Mutating a minibinder against the UPF0235 protein DEH78_23650

The target is DEH78_23650, a UPF0235 protein from Terriglobia, or possibly one domain of it. Its binding site is a surface of strands and adjoining loops, where small hydrophobic side chains sit among polar and charged ones.

Target sequence: MEEELRARLRAERVLHLSVKVIPKSPRTEFAGRMADGAYKVRVAAAAEKGRANAALIEFLAASLGVGRERVVLVAGETSQRKQIRVSL

Starting minibinder, 94 residues: SEDEEEDRKLTVAEGIALLEKLIAELKAKLEAGEGSAEELRRRIERITGRLERLYAQAKALGDKAGMARIDELMWEFFALKHRVEQELARRAAQ

In silico complex, binder last:
Amino acid sequence: MEEELRARLRAERVLHLSVKVIPKSPRTEFAGRMADGAYKVRVAAAAEKGRANAALIEFLAASLGVGRERVVLVAGETSQRKQIRVSL
Amino acid sequence: SEDEEEDRKLTVAEGIALLEKLIAELKAKLEAGEGSAEELRRRIERITGRLERLYAQAKALGDKAGMARIDELMWEFFALKHRVEQELARRAAQ
């Protein structure tokens, strides 16, 4: 999954990801792709209140090999359904 | 751009109505098997930019109902984009 996303980012220079967050998980990780193309991401239960979005952003930046500033939460700040833009 | 200038003239509600129309038009083209790959990708790029600008506008205004509706539109649109990409992949494999 990460390799496909990294390849698309290199080819297109920008990705828009629909992310369904699964909270209260043992660790932060990709959990598959939904039939509608959205990505499921587990977010660790240890993430502090009010920091879940930052943990997601850091995870995506690390997974895609980009600086944190390249990962932007464009919508869904208080929702489990989030829109993320990643750019080179 | 022309889209950015046009978008600045619209209220959040007017922008939502415009995006609903554009998304419905893209869906209709996909279902009818119409539109070249270039046209469909161009439509996707334009809708993407307009949704992001409209969300930022609603957020700047504190328009929580507008933000919620745009969240719904974004989720629906990116699911539609995925369907378009699948269709284009099918065309290329033939």

The binder meets this surface with its third helix, from Thr48 to Lys59, and its fourth, from Asp71 to His82. All structures and binding outcomes here are predictions from modeling, not measurements.

Round 1 puts proline in place of the binder's Gly49, a third-helix residue with no lasting target contact. The mutation is expected to enhance affinity and enters the running best. Proline makes no steady contact either, though the binder's Trp75 gains a hydrogen bond to target Asp36. Its rigid ring may adjust how the helices sit, but local contacts do not explain the gain.

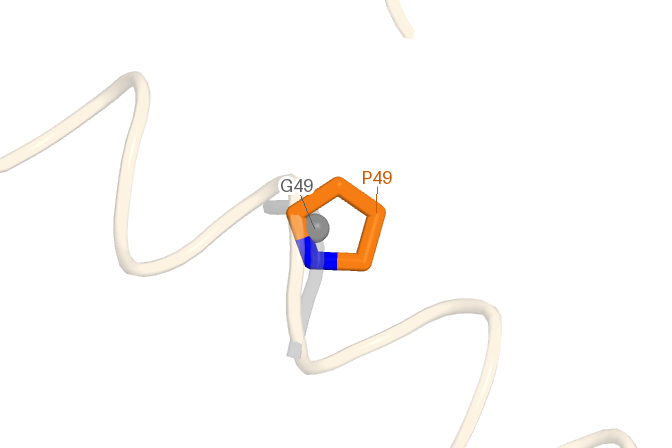
Proline (orange) in place of binder Gly49 (gray), with no target residue, blue in other close-ups, near enough to draw. Throughout, dashed lines are the polar contacts of just the one model drawn; the discussion ignores those that don't recur across predictions.

Round 2 tries valine in place of the binder's Glu52, which reaches from the third helix to three target residues: it hydrogen-bonds to His16, lies against Val74 and forms a salt bridge with Arg85. This is expected to be a weaker binder. Valine keeps only the Val74 contact, so the lost polar interactions probably account for the drop.

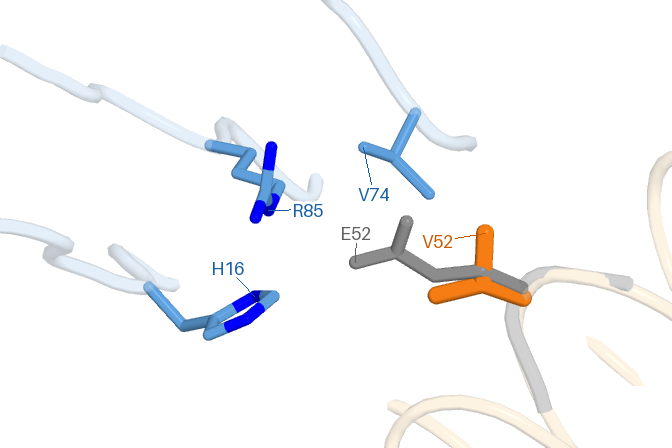
Valine in place of binder Glu52, with target His16, Val74 and Arg85.

In round 3, lysine replaces the same glutamate, the partner of target Arg85. The change is expected to reduce affinity sharply. No reliable bound arrangement emerges, plausibly because two positive charges would face each other.

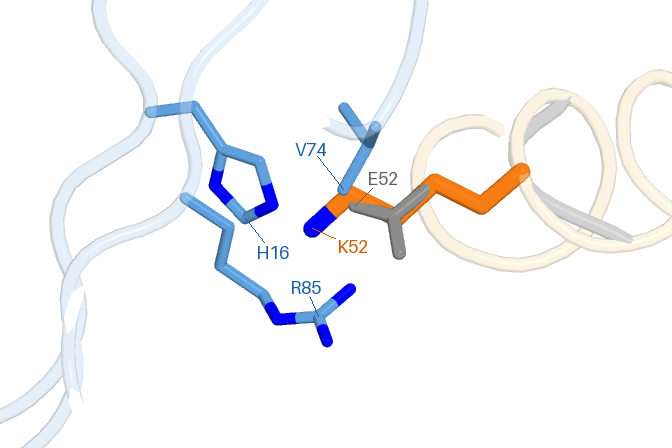
Lysine in place of binder Glu52, overlaid on the earlier pose with target His16, Val74 and Arg85.

Round 4 sets threonine in place of Glu52, amid the same three target residues. The variant is expected to be a much weaker binder. Threonine only grazes target Val74, and seems too short to use its hydroxyl while offering less hydrophobic surface than valine.

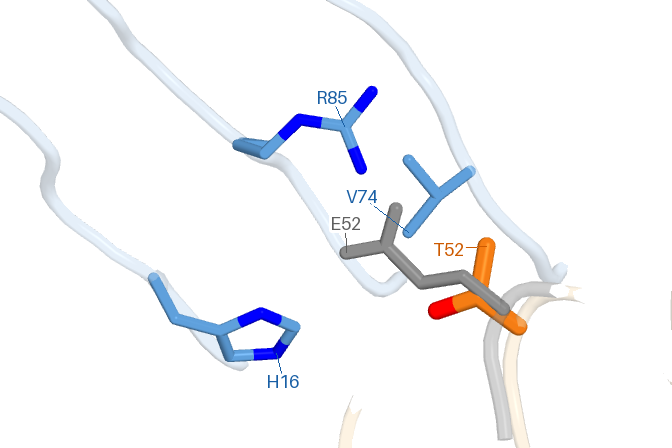
Threonine in place of binder Glu52, with target His16, Val74 and Arg85.

Round 5 changes the fourth helix, with leucine in place of Met74, which rests on target Ala75 and Gln83, and histidine in place of Phe78, which rests on target His16 and Gln83. Together they are expected to reduce affinity greatly. Leucine retains only Gln83, while histidine shifts to target Ser18, Asp36 and Ala38, hydrogen-bonding to Asp36. The binder's Glu52 also loses its bond to His16. Disruption around His16 may be the cost, though neither mutation can be singled out.

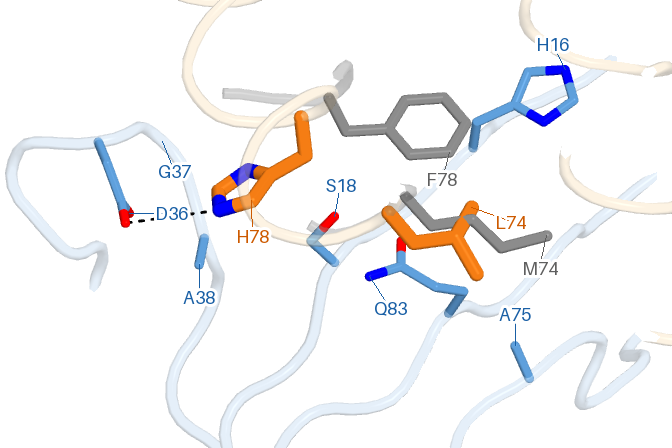
Leucine and histidine in place of binder Met74 and Phe78, with target His16, Ser18, Asp36, Ala75 and Gln83.

Round 6 puts aspartate in place of Glu52, shortening the acid that spans target His16, Val74 and Arg85. A far weaker binder is expected. The salt bridge survives, but the other two contacts go, as does a hydrogen bond from binder Asp71 to the backbone of target Gly76. Charge without reach appears insufficient.

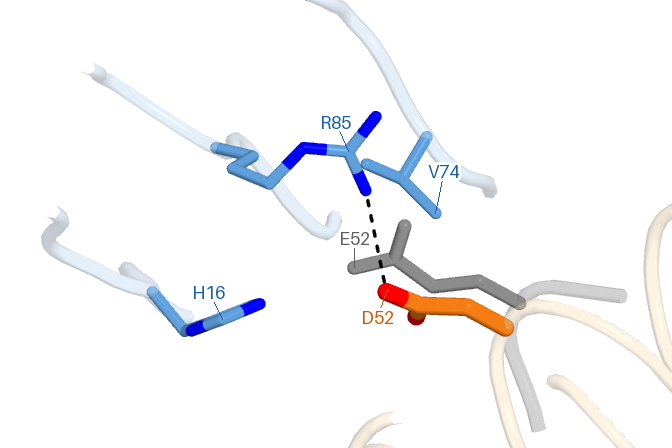
Aspartate in place of binder Glu52, with target His16, Val74 and Arg85.

Leucine takes the place of Glu52 in round 7, facing the same target trio. This is expected to reduce affinity severely. Leucine touches only target Val74, and the binder's Thr48 comes away from target His16. Hydrophobic bulk apparently cannot stand in for the carboxylate.

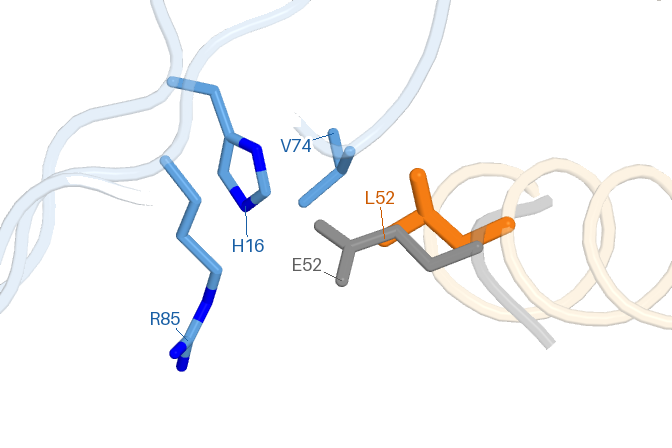
Leucine in place of binder Glu52, with target His16, Val74 and Arg85.

Round 8 introduces glutamate in place of the binder's Lys59, which forms a salt bridge with Glu77 on a target loop. The result is expected to be a much weaker binder. Its placement on the target becomes uncertain, as might follow from turning an attraction into a repulsion.

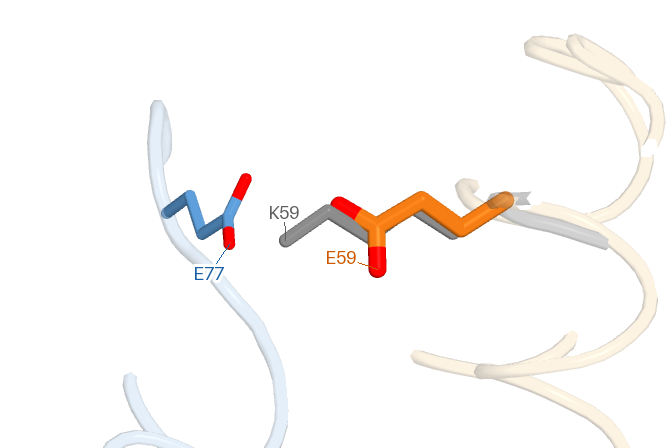
Glutamate in place of binder Lys59, overlaid on the earlier pose with target Glu77.

Round 9 combines methionine in place of binder Tyr55, which covers target Val74 and Ala75, with tryptophan in place of binder Phe78, beside target His16 and Gln83. The pair is expected to reduce affinity steeply, and yields no convincing complex. Losing one flat ring, enlarging the other, or both could be responsible.

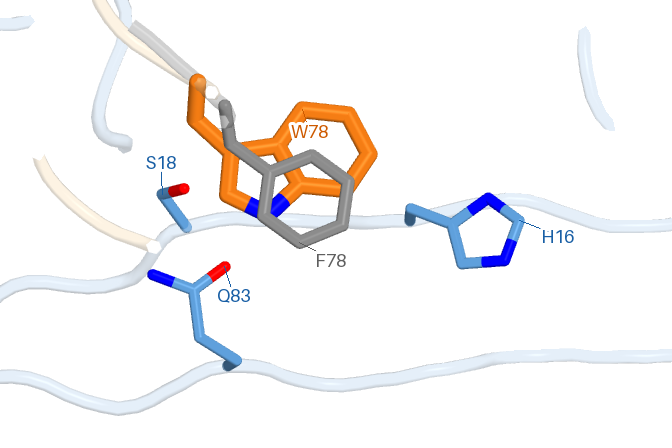
Tryptophan in place of binder Phe78, with target His16, Ser18 and Gln83.

In round 10 the binder receives glutamine in place of Glu52, the partner of target Arg85, and valine in place of Ala79, which just brushes target Asp36. It is expected to be a far weaker binder. There is no dependable pose to inspect. Glutamine's neutral amide cannot form the salt bridge, but the bulkier valine may contribute too.

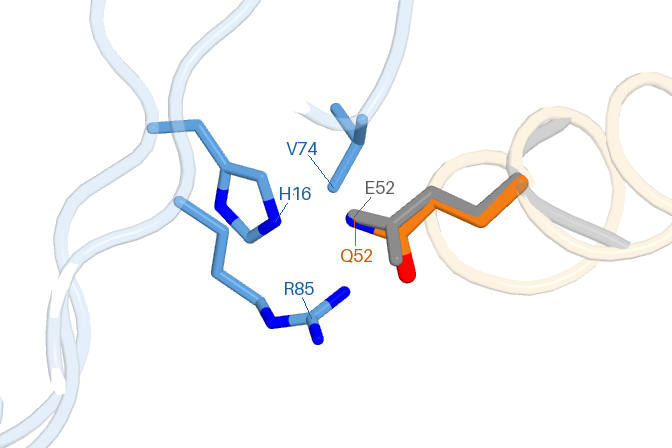
Glutamine in place of binder Glu52, overlaid on the earlier pose with target His16, Val74 and Arg85.

Round 11 alters two binder residues that lean on target Val74, with serine in place of Glu52 and methionine in place of Tyr55. These are expected to reduce affinity greatly. The binder finds no clear seat, perhaps because its third helix gives up two neighboring supports at once.

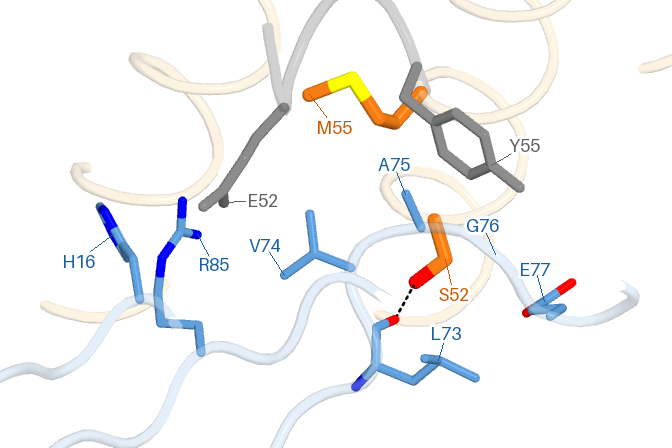
Serine and methionine in place of binder Glu52 and Tyr55, with target His16, Val74, Ala75 and Arg85.

Round 12 revisits those neighbors of target Val74, with lysine in place of Glu52 and histidine in place of Tyr55. A much weaker binder is expected, and its bound position is unresolved. Lysine alone was similarly damaging, so this says little about histidine.

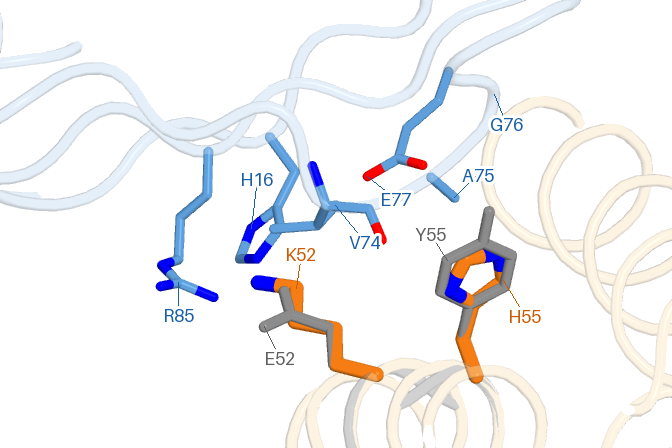
Lysine and histidine in place of binder Glu52 and Tyr55, overlaid on the earlier pose with target His16, Val74, Ala75 and Arg85.

Round 13 pairs histidine in place of binder Tyr55, over target Val74 and Ala75, with isoleucine in place of binder Val84, which has no regular target partner. The combination is expected to enhance affinity, and both join Pro49 in the running best. Histidine stays against Ala75 and hydrogen-bonds to the Val74 backbone, although binder Asp71 loses its bond to target Gly76. Isoleucine stays off the interface. The new backbone bond is the likelier explanation, but the two effects are not separated.

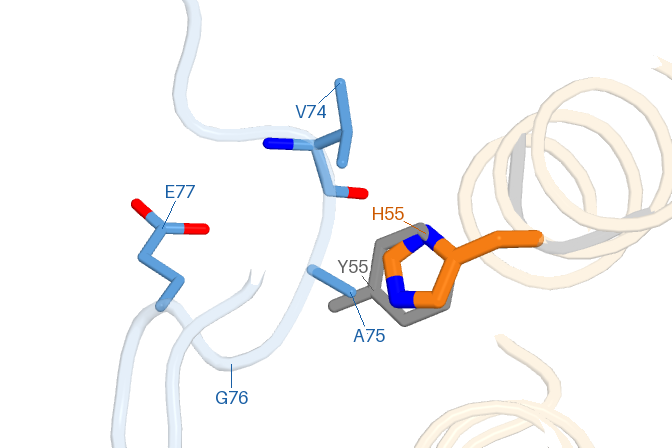
Histidine in place of binder Tyr55, with target Val74, Ala75, Gly76 and Glu77.

Round 14 puts leucine in place of that backbone-bonded His55 and serine in place of binder Met74, which now lies against target Val74 and Gln83. This is expected to reduce affinity sharply. No trustworthy pose remains, possibly because leucine cannot make the hydrogen bond and serine fills little of methionine's space.

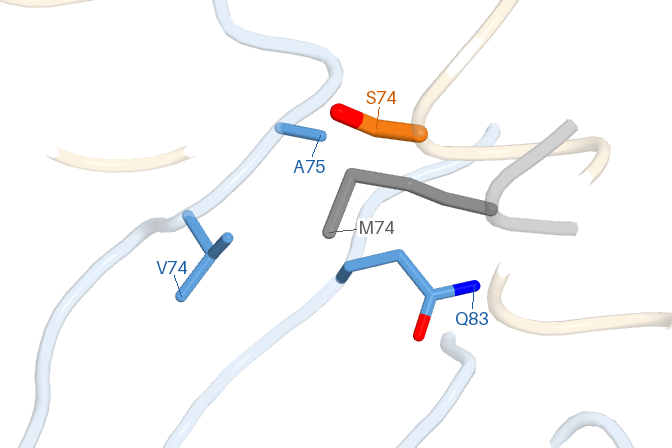
Serine in place of binder Met74, with target Val74, Ala75 and Gln83.

Round 15 tries tyrosine in place of binder Trp75 and arginine in place of binder Lys81. The lysine has no persistent contact, whereas the tryptophan spreads across target Ser18, Val19, Lys20, Ala38 and Arg81 and bonds to Asp36. The variant is expected to be a far weaker binder. Tyrosine keeps the hydrogen bond but packs only against target Arg81. The new arginine bonds to the backbone of target His16, yet approaches the positive target Arg8. Both lost packing and repulsion could matter.

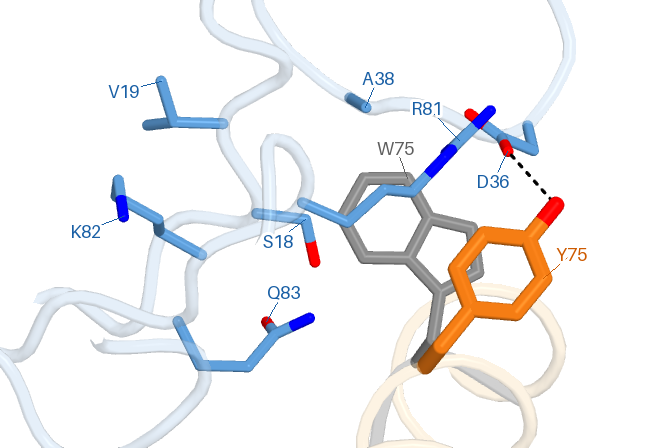
Tyrosine in place of binder Trp75, with target Ser18, Val19, Asp36, Ala38 and Arg81.

Round 16 places phenylalanine at two binder positions, replacing Leu54, which lacks a steady target contact, and the broadly packed Trp75. The mutations are expected to reduce affinity. Phe54 gains no partner, and Phe75 meets only target Arg81 and Lys82. The binder's Glu52 and His55 lose their hydrogen bonds, and His55 leaves target Ala75, suggesting that one or both changes unsettle the wider interface.

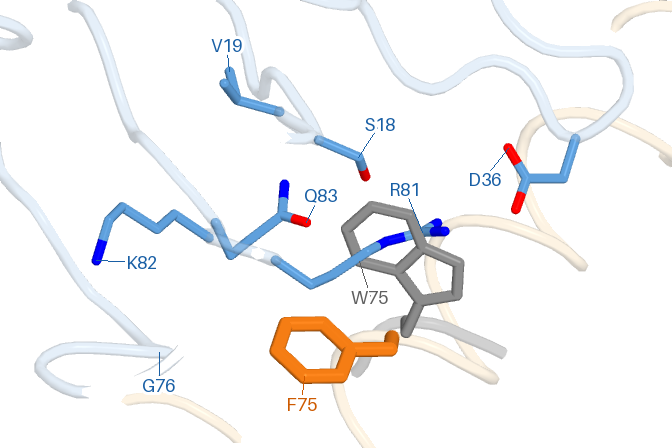
Phenylalanine in place of binder Trp75, with target Ser18, Val19, Asp36, Arg81 and Lys82.

Round 17 changes two binder residues touching target His16, with phenylalanine in place of Thr48 and lysine in place of Glu52. This is expected to be a much weaker binder, with no well-defined complex. The charge reversal could suffice, leaving the effect of phenylalanine unknown.

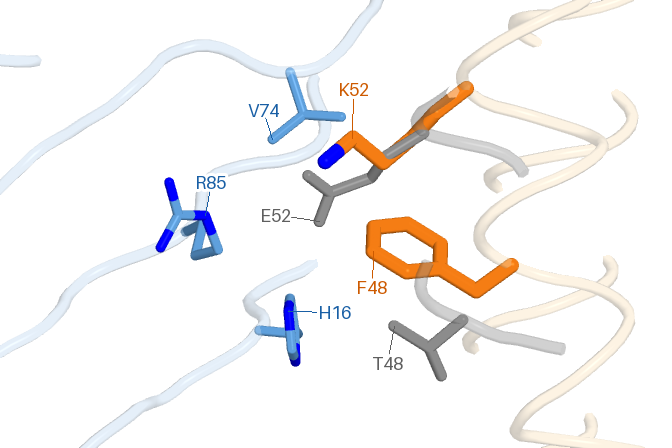
Phenylalanine and lysine in place of binder Thr48 and Glu52, overlaid on the earlier pose with target His16, Val74 and Arg85.

The overall best comes from round 13 and carries Pro49, His55 and Ile84. Its interface is modeled with confidence, and it is expected to be a much stronger binder than the start.

Final sequence: SEDEEEDRKLTVAEGIALLEKLIAELKAKLEAGEGSAEELRRRIERITPRLERLHAQAKALGDKAGMARIDELMWEFFALKHRIEQELARRAAQ

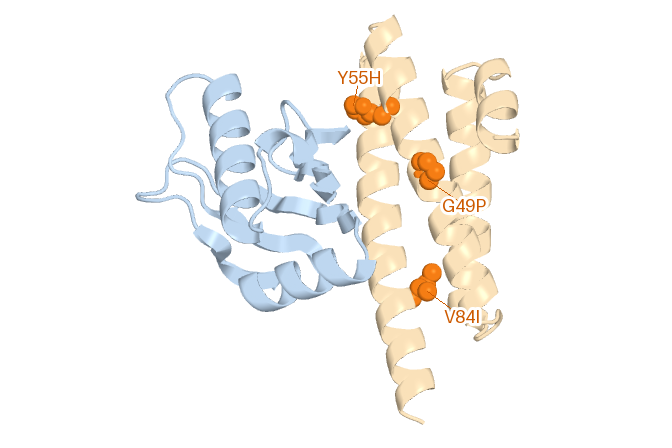
The final complex, with the target pale blue, the binder pale orange and the mutated side chains as orange spheres.

On the binder's third helix, the predictions most clearly favor glutamate at 52, with the length and charge to engage target His16, Val74 and Arg85 together. They also favor a positive side chain at 59, opposite target Glu77, and a design with histidine at 55 bonding to the target backbone. Thr48 stays against target His16, while Pro49 and Ile84 are retained without steady contacts.

On the fourth helix, they favor tryptophan at 75 for broad packing and a hydrogen bond, with hydrophobic methionine at 74 and phenylalanine at 78 around target Gln83, though these positions change only in double mutants. The binder's His82, against target Asp36 and Gly37, is untested. The predictions argue against shortening or neutralizing Glu52, reversing the charge at 52 or 59 and, more tentatively, shrinking the side chains at 74 and 75.